The target is a PqqD family protein from Coriobacteriales.

Target sequence: MSTSTIHTMNSPAPRREVPMKIAKGFVRRAVGDSYMVVPVGMRTQDIPGVIALSETGDFIWRKLENGATEEELVDALLVEYDVDRQRAEAGVRGFVAELADKGWLED

Starting nanobody, numbered sequentially along the chain: EVQLVESGGGLVQPGGSLRLSCAASGGLSSIDIVGWFRQAPGKEREFVAAIAVRTGNTAYADSVKGRFTISADNSKNTAYLQMNSLKPEDTAVYYCAKATGRRASDWGQGTLVTVSS

Here is the predicted structure of the unmutated complex.
């Protein structure tokens, strides 16, 4: 192994730094200030009903529809809302972990 | 937990009206959103209408705007879908569903609406 190979090879990004995206099979719809996410197609086999999102949850979901890292989600929350970083990080981590556990994020 | 039961389906002529009911056994006050969905034979289940229970705000699929009205009556623990000017393409099994946070309920058996001469 050459020394240049050692210096030029980057480790794969940690999972938190890899862009995450909502899995296919969801349609999001605003109902006034409330938000609903509806499984469609084959997704109805995984989710037997509809999901409500908080305002903050909807904000994160919309970013994830286009793809985002955890850091990008935290930064976006800090710009949009009057929250400190620790609270934003905890909220993002919890929400993303729930989505990953339920299989709602793309691989 | 709150369970939803659909009723009010039936056979109706084009141009007719029906009112579907979605009864919530545990009450509507714990529910964020009630939605109506429909599935025609051989098609995917599609969104029809939704109401945010606490605010009364509504949303409708384009295909039903102006013809269908969703409402909720907390005193009767029931959400309604008033369907006017019915067309053959409205023929489907209609389902109601609730959203209470990120905890979904199971789809029910639905109520059949047939619009035919």
């Amino acid at each position: 192994m050459s020394t240049s190979t050692i210096h030029t090879m980057n480790s794969p990004a940690p999972r938190r730094e890899v862009p995450m995206k909502i899995a296919k099979g969801f349609v999001r719809r605003a109902v006034g200030d409330s938000y609903m996410v509806v499984p469609v197609g084959m997704r109805t086999q995984d989710i037997p009903g509809v999901i409500a999102l908080s305002e903050t949850g909807d904000f994160i979901w919309r970013k994830l529809e286009n793809g985002a890292t955890e850091e990008e989600l935290v930064d976006a929350l800090l710009v949009e809302y009057d929250v400190d970083r620790q609270r934003a990080e905890a909220g993002v981590r919890g929400f993303v972990a729930e989505l990953a556990d339920k299989g709602w994020l793309e691989d | 937990e709150v369970q939803l039961v659909e009723s009010g389906g039936g056979l109706v002529q084009p141009g007719g009206s029906l009112r579907l009911s979605c009864a919530a056994s545990g009450g509507l006050s714990s529910i964020d959103i009630v939605g109506w969905f429909r599935q025609a034979p051989g098609k995917e289940r599609e969104f029809v209408a939704a109401i945010a229970v606490r605010t009364g705000n509504t949303a409708y699929a384009d295909s039903v705007k102006g013809r269908f009205t969703i409402s909720a009556d907390n005193s009767k623990n029931t959400a309604y879908l008033q369907m006017n000017s019915l067309k053959p393409e409205d023929t489907a099994v209609y389902y109601c569903a609730k959203a209470t946070g990120r905890r979904a309920s199971d789809w029910g058996q639905g109520t059949l609406v047939t619009v035919s001469s």

All structures and effects reported here are computed by a model rather than measured.

In terms of binding the target, N57T is predicted to make the binder inferior to the starting design. The binder's N57, in CDR2, rests against target G32. With threonine there, the model finds no reliable placement for the binder. Threonine branches next to the backbone and may fit poorly here, but there are no dependable new contacts to check this against. The starting design remains the current lead.

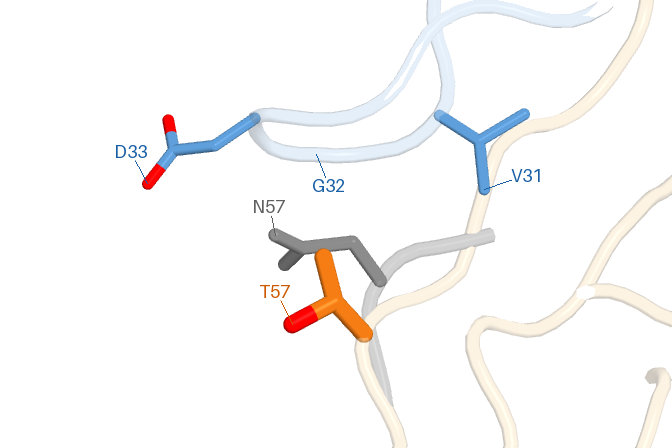
Close-up of N57T near target V31, G32 and D33, with the old side chain in gray, the new one in orange and target residues in blue. Each close-up shows one of several predicted models, with close polar atoms joined by dashes; the text follows the consensus of the predictions, so the two can differ.

The CDR3 edit D106S is computed to be a neutral change. Aspartate and serine both only graze target P48, so removing the negative charge appears to matter little at this peripheral position. The edit is not kept.

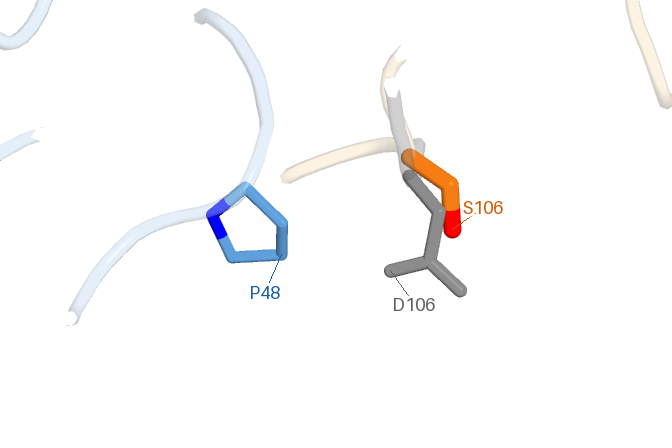
Close-up of D106S with target P48.

If we introduce R102I and A104D into CDR3, predicted binding holds steady. The binder's R102 lies against target I51, L53, F95 and E98, forms a salt bridge with E98 and makes a backbone hydrogen bond to target K102. Isoleucine keeps only the packing on I51, F95 and E98. Aspartate at binder position 104 loses alanine's contact with target G49, while binder S105 settles onto target G49 and V50. Gains and losses may cancel, and neither edit is kept.

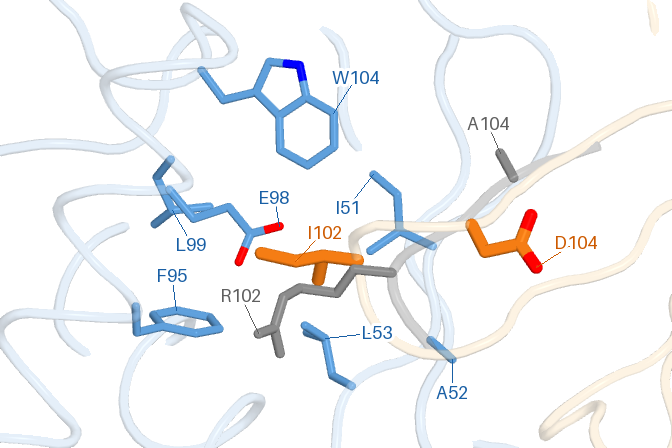
Close-up of R102I and A104D with target I51, L53, F95, E98 and W104.

After D32E in CDR1 and N57V in CDR2, the predicted affinity is lower. The binder's D32 only brushes target A52, and N57 lies on target G32; the variant cannot be positioned with confidence. Valine branches like threonine, which suggests again that position 57 dislikes this shape, although D32E may contribute. The current lead stands.

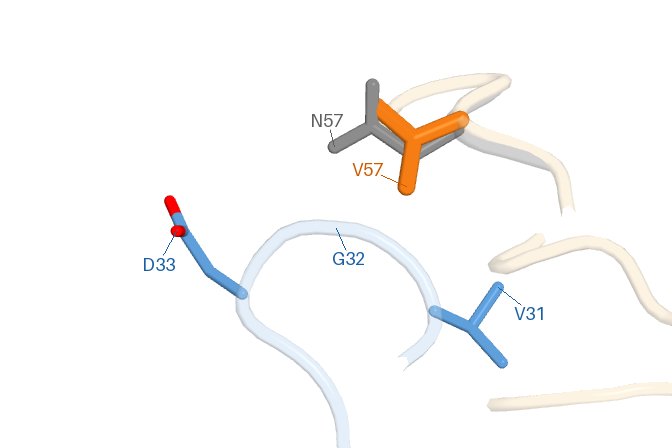
Close-up of N57V with target V31, G32 and D33, the variant laid onto the earlier design's pose.

As a pair, A97M and A99W are expected to make the binder far inferior to the current lead. Both alanines, at the start of CDR3, lie against target V50, and A99 also meets target I51 and A52. No trustworthy complex emerges for the variant. Where methyl groups already reach the target, larger side chains probably have no room. Both alanines stay.

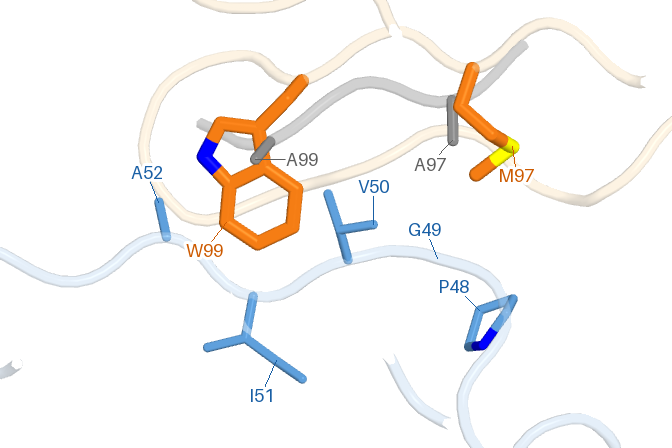
Close-up of A97M and A99W with target G49, V50, I51 and A52.

The variant with A52Q and A104P is predicted to be a better binder. In CDR2, the binder's A52 hardly reaches target V31 and S34. Glutamine packs against V31 and hydrogen-bonds to S34 and to target D33, including its backbone. Nearby, binder A50 gains contact with V31 and binder R54 forms a salt bridge with D33. In CDR3, proline extends alanine's contact with target G49 to target I47, I51 and W104. A polar side chain thus meets a polar loop, and a nonpolar ring meets a hydrophobic patch. Either could explain the gain, and both enter the current lead.

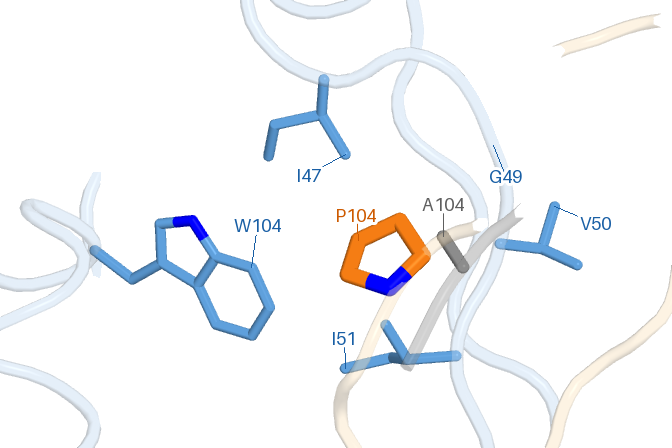
Close-up of A104P with target I47, G49, I51 and W104.

If we introduce R102L, the model predicts tighter binding. Leucine gives up arginine's salt bridge with target E98 and its contacts with target I51 and L53. It retains the packing on F95 and E98 and the backbone hydrogen bond to target K102, and now also packs against target K102 and W104. The site seems to reward a nonpolar fit among aromatic rings and aliphatic side-chain stems more than an ion pair. This variant becomes the current lead.

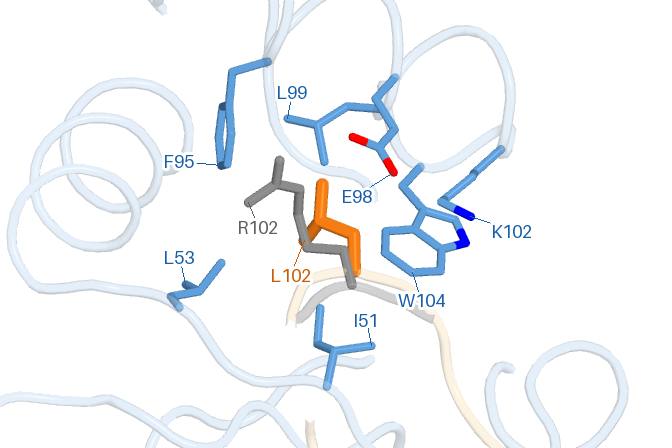
Close-up of R102L with target I51, L53, F95, E98, K102 and W104.

After A59I and L102I, the computed affinity is about the same. In CDR2, isoleucine 59 packs against target R29 and V31, which alanine only skims. Isoleucine 102 still meets target F95 and K102, but lacks leucine's contacts with target E98 and W104 and its backbone hydrogen bond. Binder D32 gains a hydrogen bond to target S34, and binder Q52 reaches target G32. The changes may offset each other, and the current lead is unchanged.

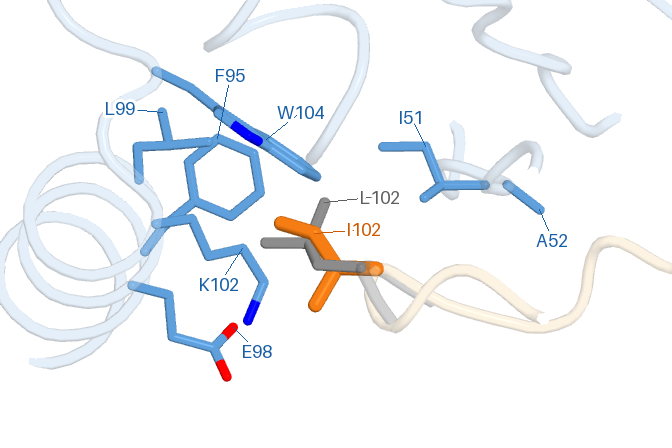
Close-up of L102I with target F95, E98, K102 and W104.

For binding the target, D32W and S105H are predicted to leave the binder on par with the current lead. Tryptophan turns a glancing contact with target A52 into packing along target A52, L53 and S54. Histidine, like serine, only skirts target P48 and G49, and brushes V50 as well. The contacts do not explain why the added packing brings no gain. Neither edit is carried forward.

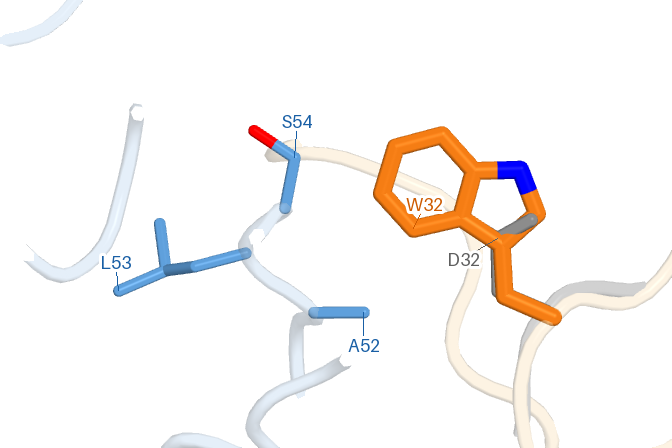
Close-up of D32W with target A52, L53 and S54.

The model marks the variant with G101W and L102F as a much worse binder. The binder's G101 makes a backbone-to-backbone hydrogen bond with target A52. Tryptophan loses it and lies against target L53 and F95, while phenylalanine keeps only target E98 from leucine's contacts. Binder T100 gains a backbone bond with target V50, but binder F37, A99 and P104 each lose a contact. The two rings probably force CDR3 out of its close fit, and both are dropped.

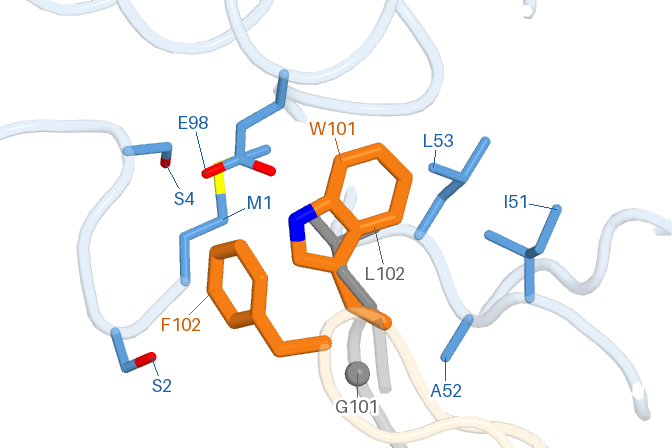
Close-up of G101W and L102F with target I51, A52, L53 and E98, the old binder laid onto the new pose.

If we introduce I33Y and Q52R, predicted binding is much looser. The binder's I33, in CDR1, covers target V31, S34, Y35 and M36. Tyrosine keeps V31 and M36, reaches target A52 and hydrogen-bonds to the Y35 backbone. Arginine forms a salt bridge with target D33 and still bonds to S34, but lacks glutamine's V31 contact and its bond to the D33 backbone. Binder R54 loses its own bridge to D33, and binder F37 and A50 lose packing on M36 and V31, respectively. The larger residues seem to displace existing interactions, and the current lead is retained.

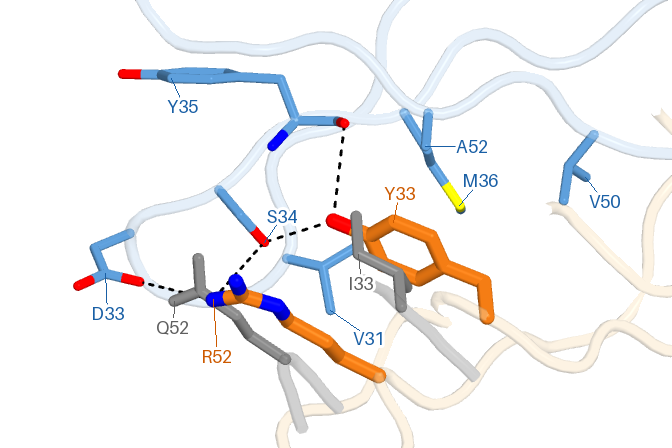
Close-up of I33Y and Q52R with target V31, D33, S34, Y35 and M36.

After A50M and L102K, the predicted affinity is far lower. The binder's A50 sits against target V31 and M36, and L102 against target F95, E98, K102 and W104. The model cannot settle on a bound arrangement for the variant. Methionine may be too large, or lysine may fill leucine's site poorly; the two effects cannot be separated. Neither edit is kept.

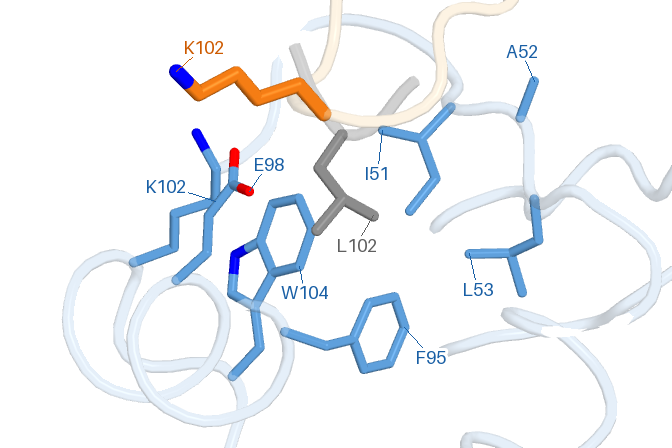
Close-up of L102K with target F95, E98, K102 and W104, the variant laid onto the earlier design's pose.

Together, G101Q and S105I are expected to make the binder inferior to the current lead. Glutamine makes only slight contact with target A52 and S54, and the backbone bond to A52 passes from binder position 101 to T100. Isoleucine 105, like serine, stays at the margin near target P48 and G49. The altered backbone pairing is the likelier cause, though it is not isolated here. The variant is set aside.

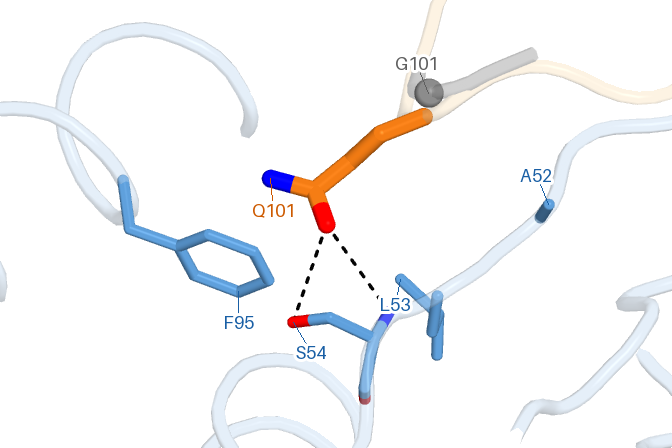
Close-up of G101Q with target A52, L53, S54 and F95.

The CDR1 pair D32S and I33F gives what is predicted to be a much worse binder. Serine, like aspartate, scarcely meets target A52. Phenylalanine keeps target V31, Y35 and M36 but trades S34 for A52. As in the tyrosine variant, binder F37 leaves M36, binder A50 leaves V31, and the bond to the target D33 backbone disappears, while framework E44 and F47 gain contacts. This repeated pattern suggests that a ring at position 33 shifts the binder on the target. The current lead stands.

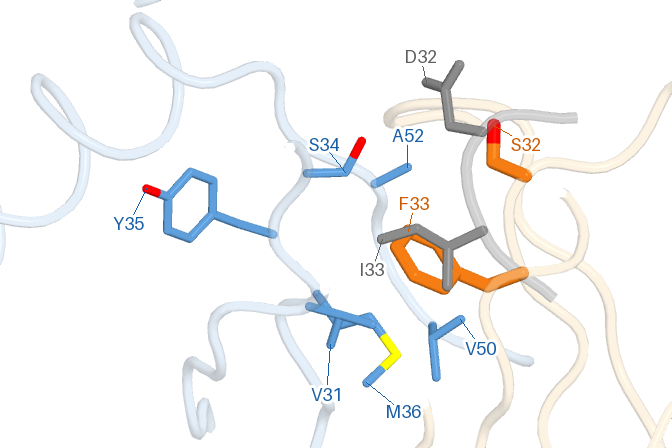
Close-up of D32S and I33F with target V31, S34, Y35, M36 and A52.

If we introduce D32T and G101V, the model predicts much looser binding. Both new side chains pack against target A52, but position 101 loses its backbone bond to that residue. Binder T100 and L102 bond to the A52 backbone instead, and binder P104 leaves target G49. Valine appears to rearrange CDR3, although threonine may share responsibility. Both edits are discarded.

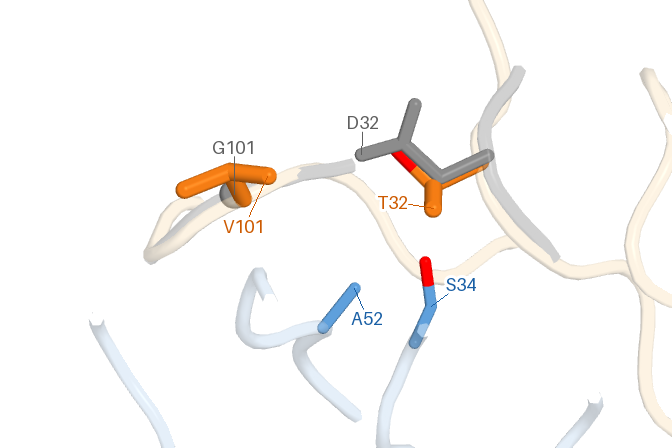
Close-up of D32T and G101V with target S34 and A52.

After G101A alone, the predicted affinity is lower. Alanine only grazes target A52, and the backbone bond again moves to binder T100. A single methyl group is enough to alter the pairing. Together with the tryptophan, glutamine and valine variants, this suggests that the loop needs glycine's small size or backbone freedom. Glycine stays.

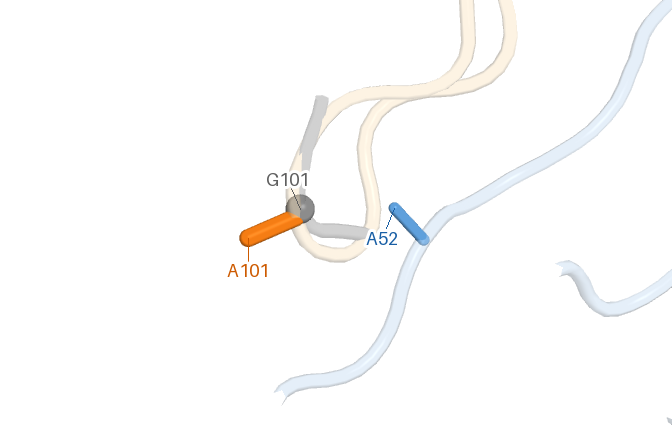
Close-up of G101A with target A52.

In terms of predicted binding, L102V and P104S make the binder far inferior to the current lead. Valine touches target I51, F95 and E98 but loses target K102 and W104, along with the backbone bond. Serine keeps only target G49 of proline's contacts. Neither residue now reaches target W104, and the thinner hydrophobic packing plausibly explains the decline. Leucine and proline are retained.

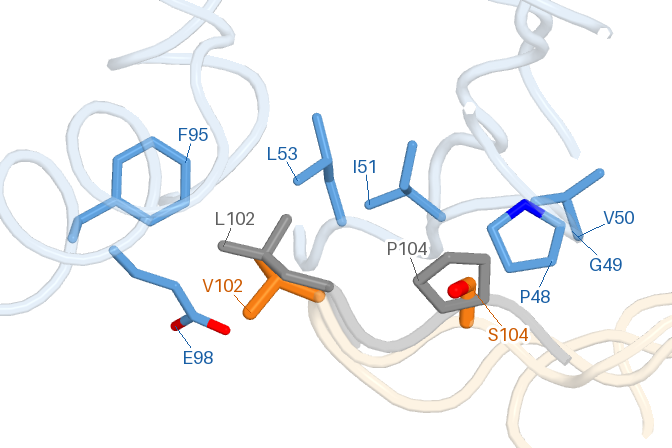
Close-up of L102V and P104S with target G49, I51, F95 and E98.

By computation, A97Y yields a much worse binder. In the current lead, the binder's A97 only just meets target V50. Tyrosine packs against target M36 and V50, but framework W107 of the binder loses its backbone bond with target P48. The ring probably wedges the surfaces apart, consistent with the earlier variant that enlarged this position. The edit is not kept.

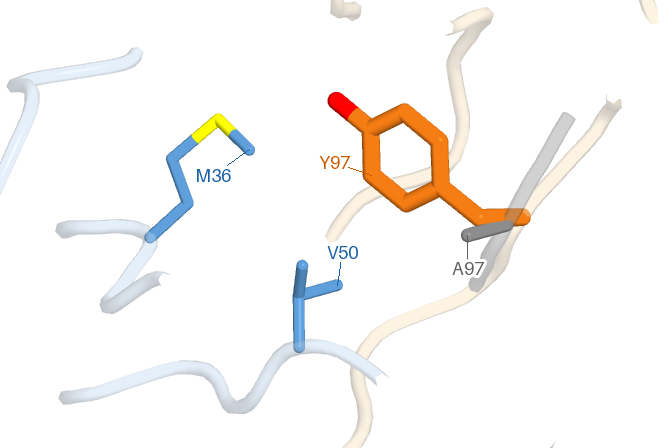
Close-up of A97Y with target M36 and V50.

If we introduce T100E and R103E into CDR3, predicted binding is tighter. Glutamate 100, like threonine, has little contact, brushing target I51 and A52. The binder's R103 only skims target V50 and I51, whereas glutamate forms a salt bridge with target K102, despite lying near the like charge of target E98. Binder D32 also gains a hydrogen bond to target S34, and binder Q52 packs on target G32. The salt bridge is a plausible source of the gain, but neither edit is tested alone. Both are carried forward.

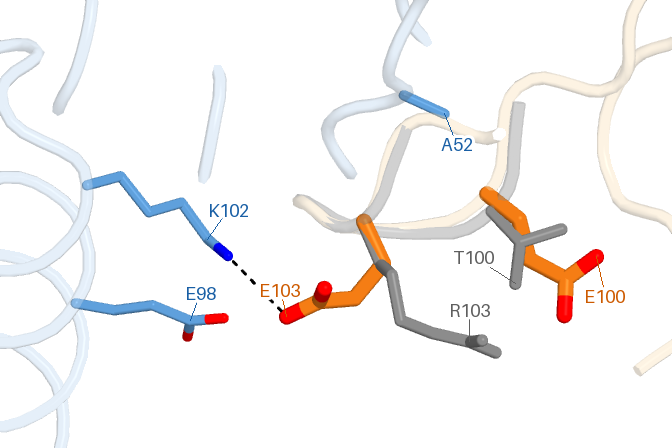
Close-up of T100E and R103E with target A52, E98 and K102.

This variant is the best design overall. It carries A52Q, T100E, R102L, R103E and A104P, has a confidently modelled interface, and is predicted to bind far better than the starting nanobody.

Final sequence: EVQLVESGGGLVQPGGSLRLSCAASGGLSSIDIVGWFRQAPGKEREFVAAIQVRTGNTAYADSVKGRFTISADNSKNTAYLQMNSLKPEDTAVYYCAKAEGLEPSDWGQGTLVTVSS

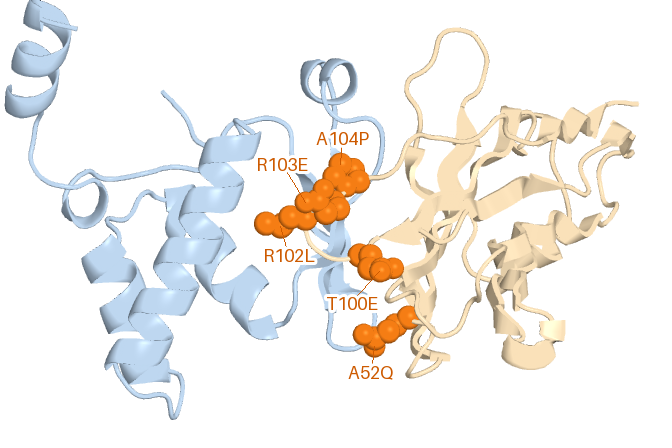
The final complex, with the target in pale blue, the binder in pale orange and side chains that differ from the start as orange spheres.

The predictions favor a binder that lies closely along target P48 to A52, with alanines at binder positions 97 and 99, glycine at 101 and backbone hydrogen bonds from G101 and W107. They favor compact nonpolar residues beside target W104: leucine at binder position 102, also contacting target F95, and proline at 104, also contacting target I47 and I51. Glutamate at 103, introduced with E100, offers a partner for target K102.

Around target V31 and M36, the favored design keeps binder I33 and A50, with framework F37 and F47 also covering M36. Binder Q52 and R54 supply polar partners for target D33 and S34, and N57 rests on target G32. Binder positions 32, 105 and 106 appear more tolerant. The predictions argue against any side chain at 101, bulk at 97 and probably 99, aromatic rings at 33, and threonine or valine at 57. On this target, added contact appears worthwhile only when the backbone pairing and neighboring packing survive.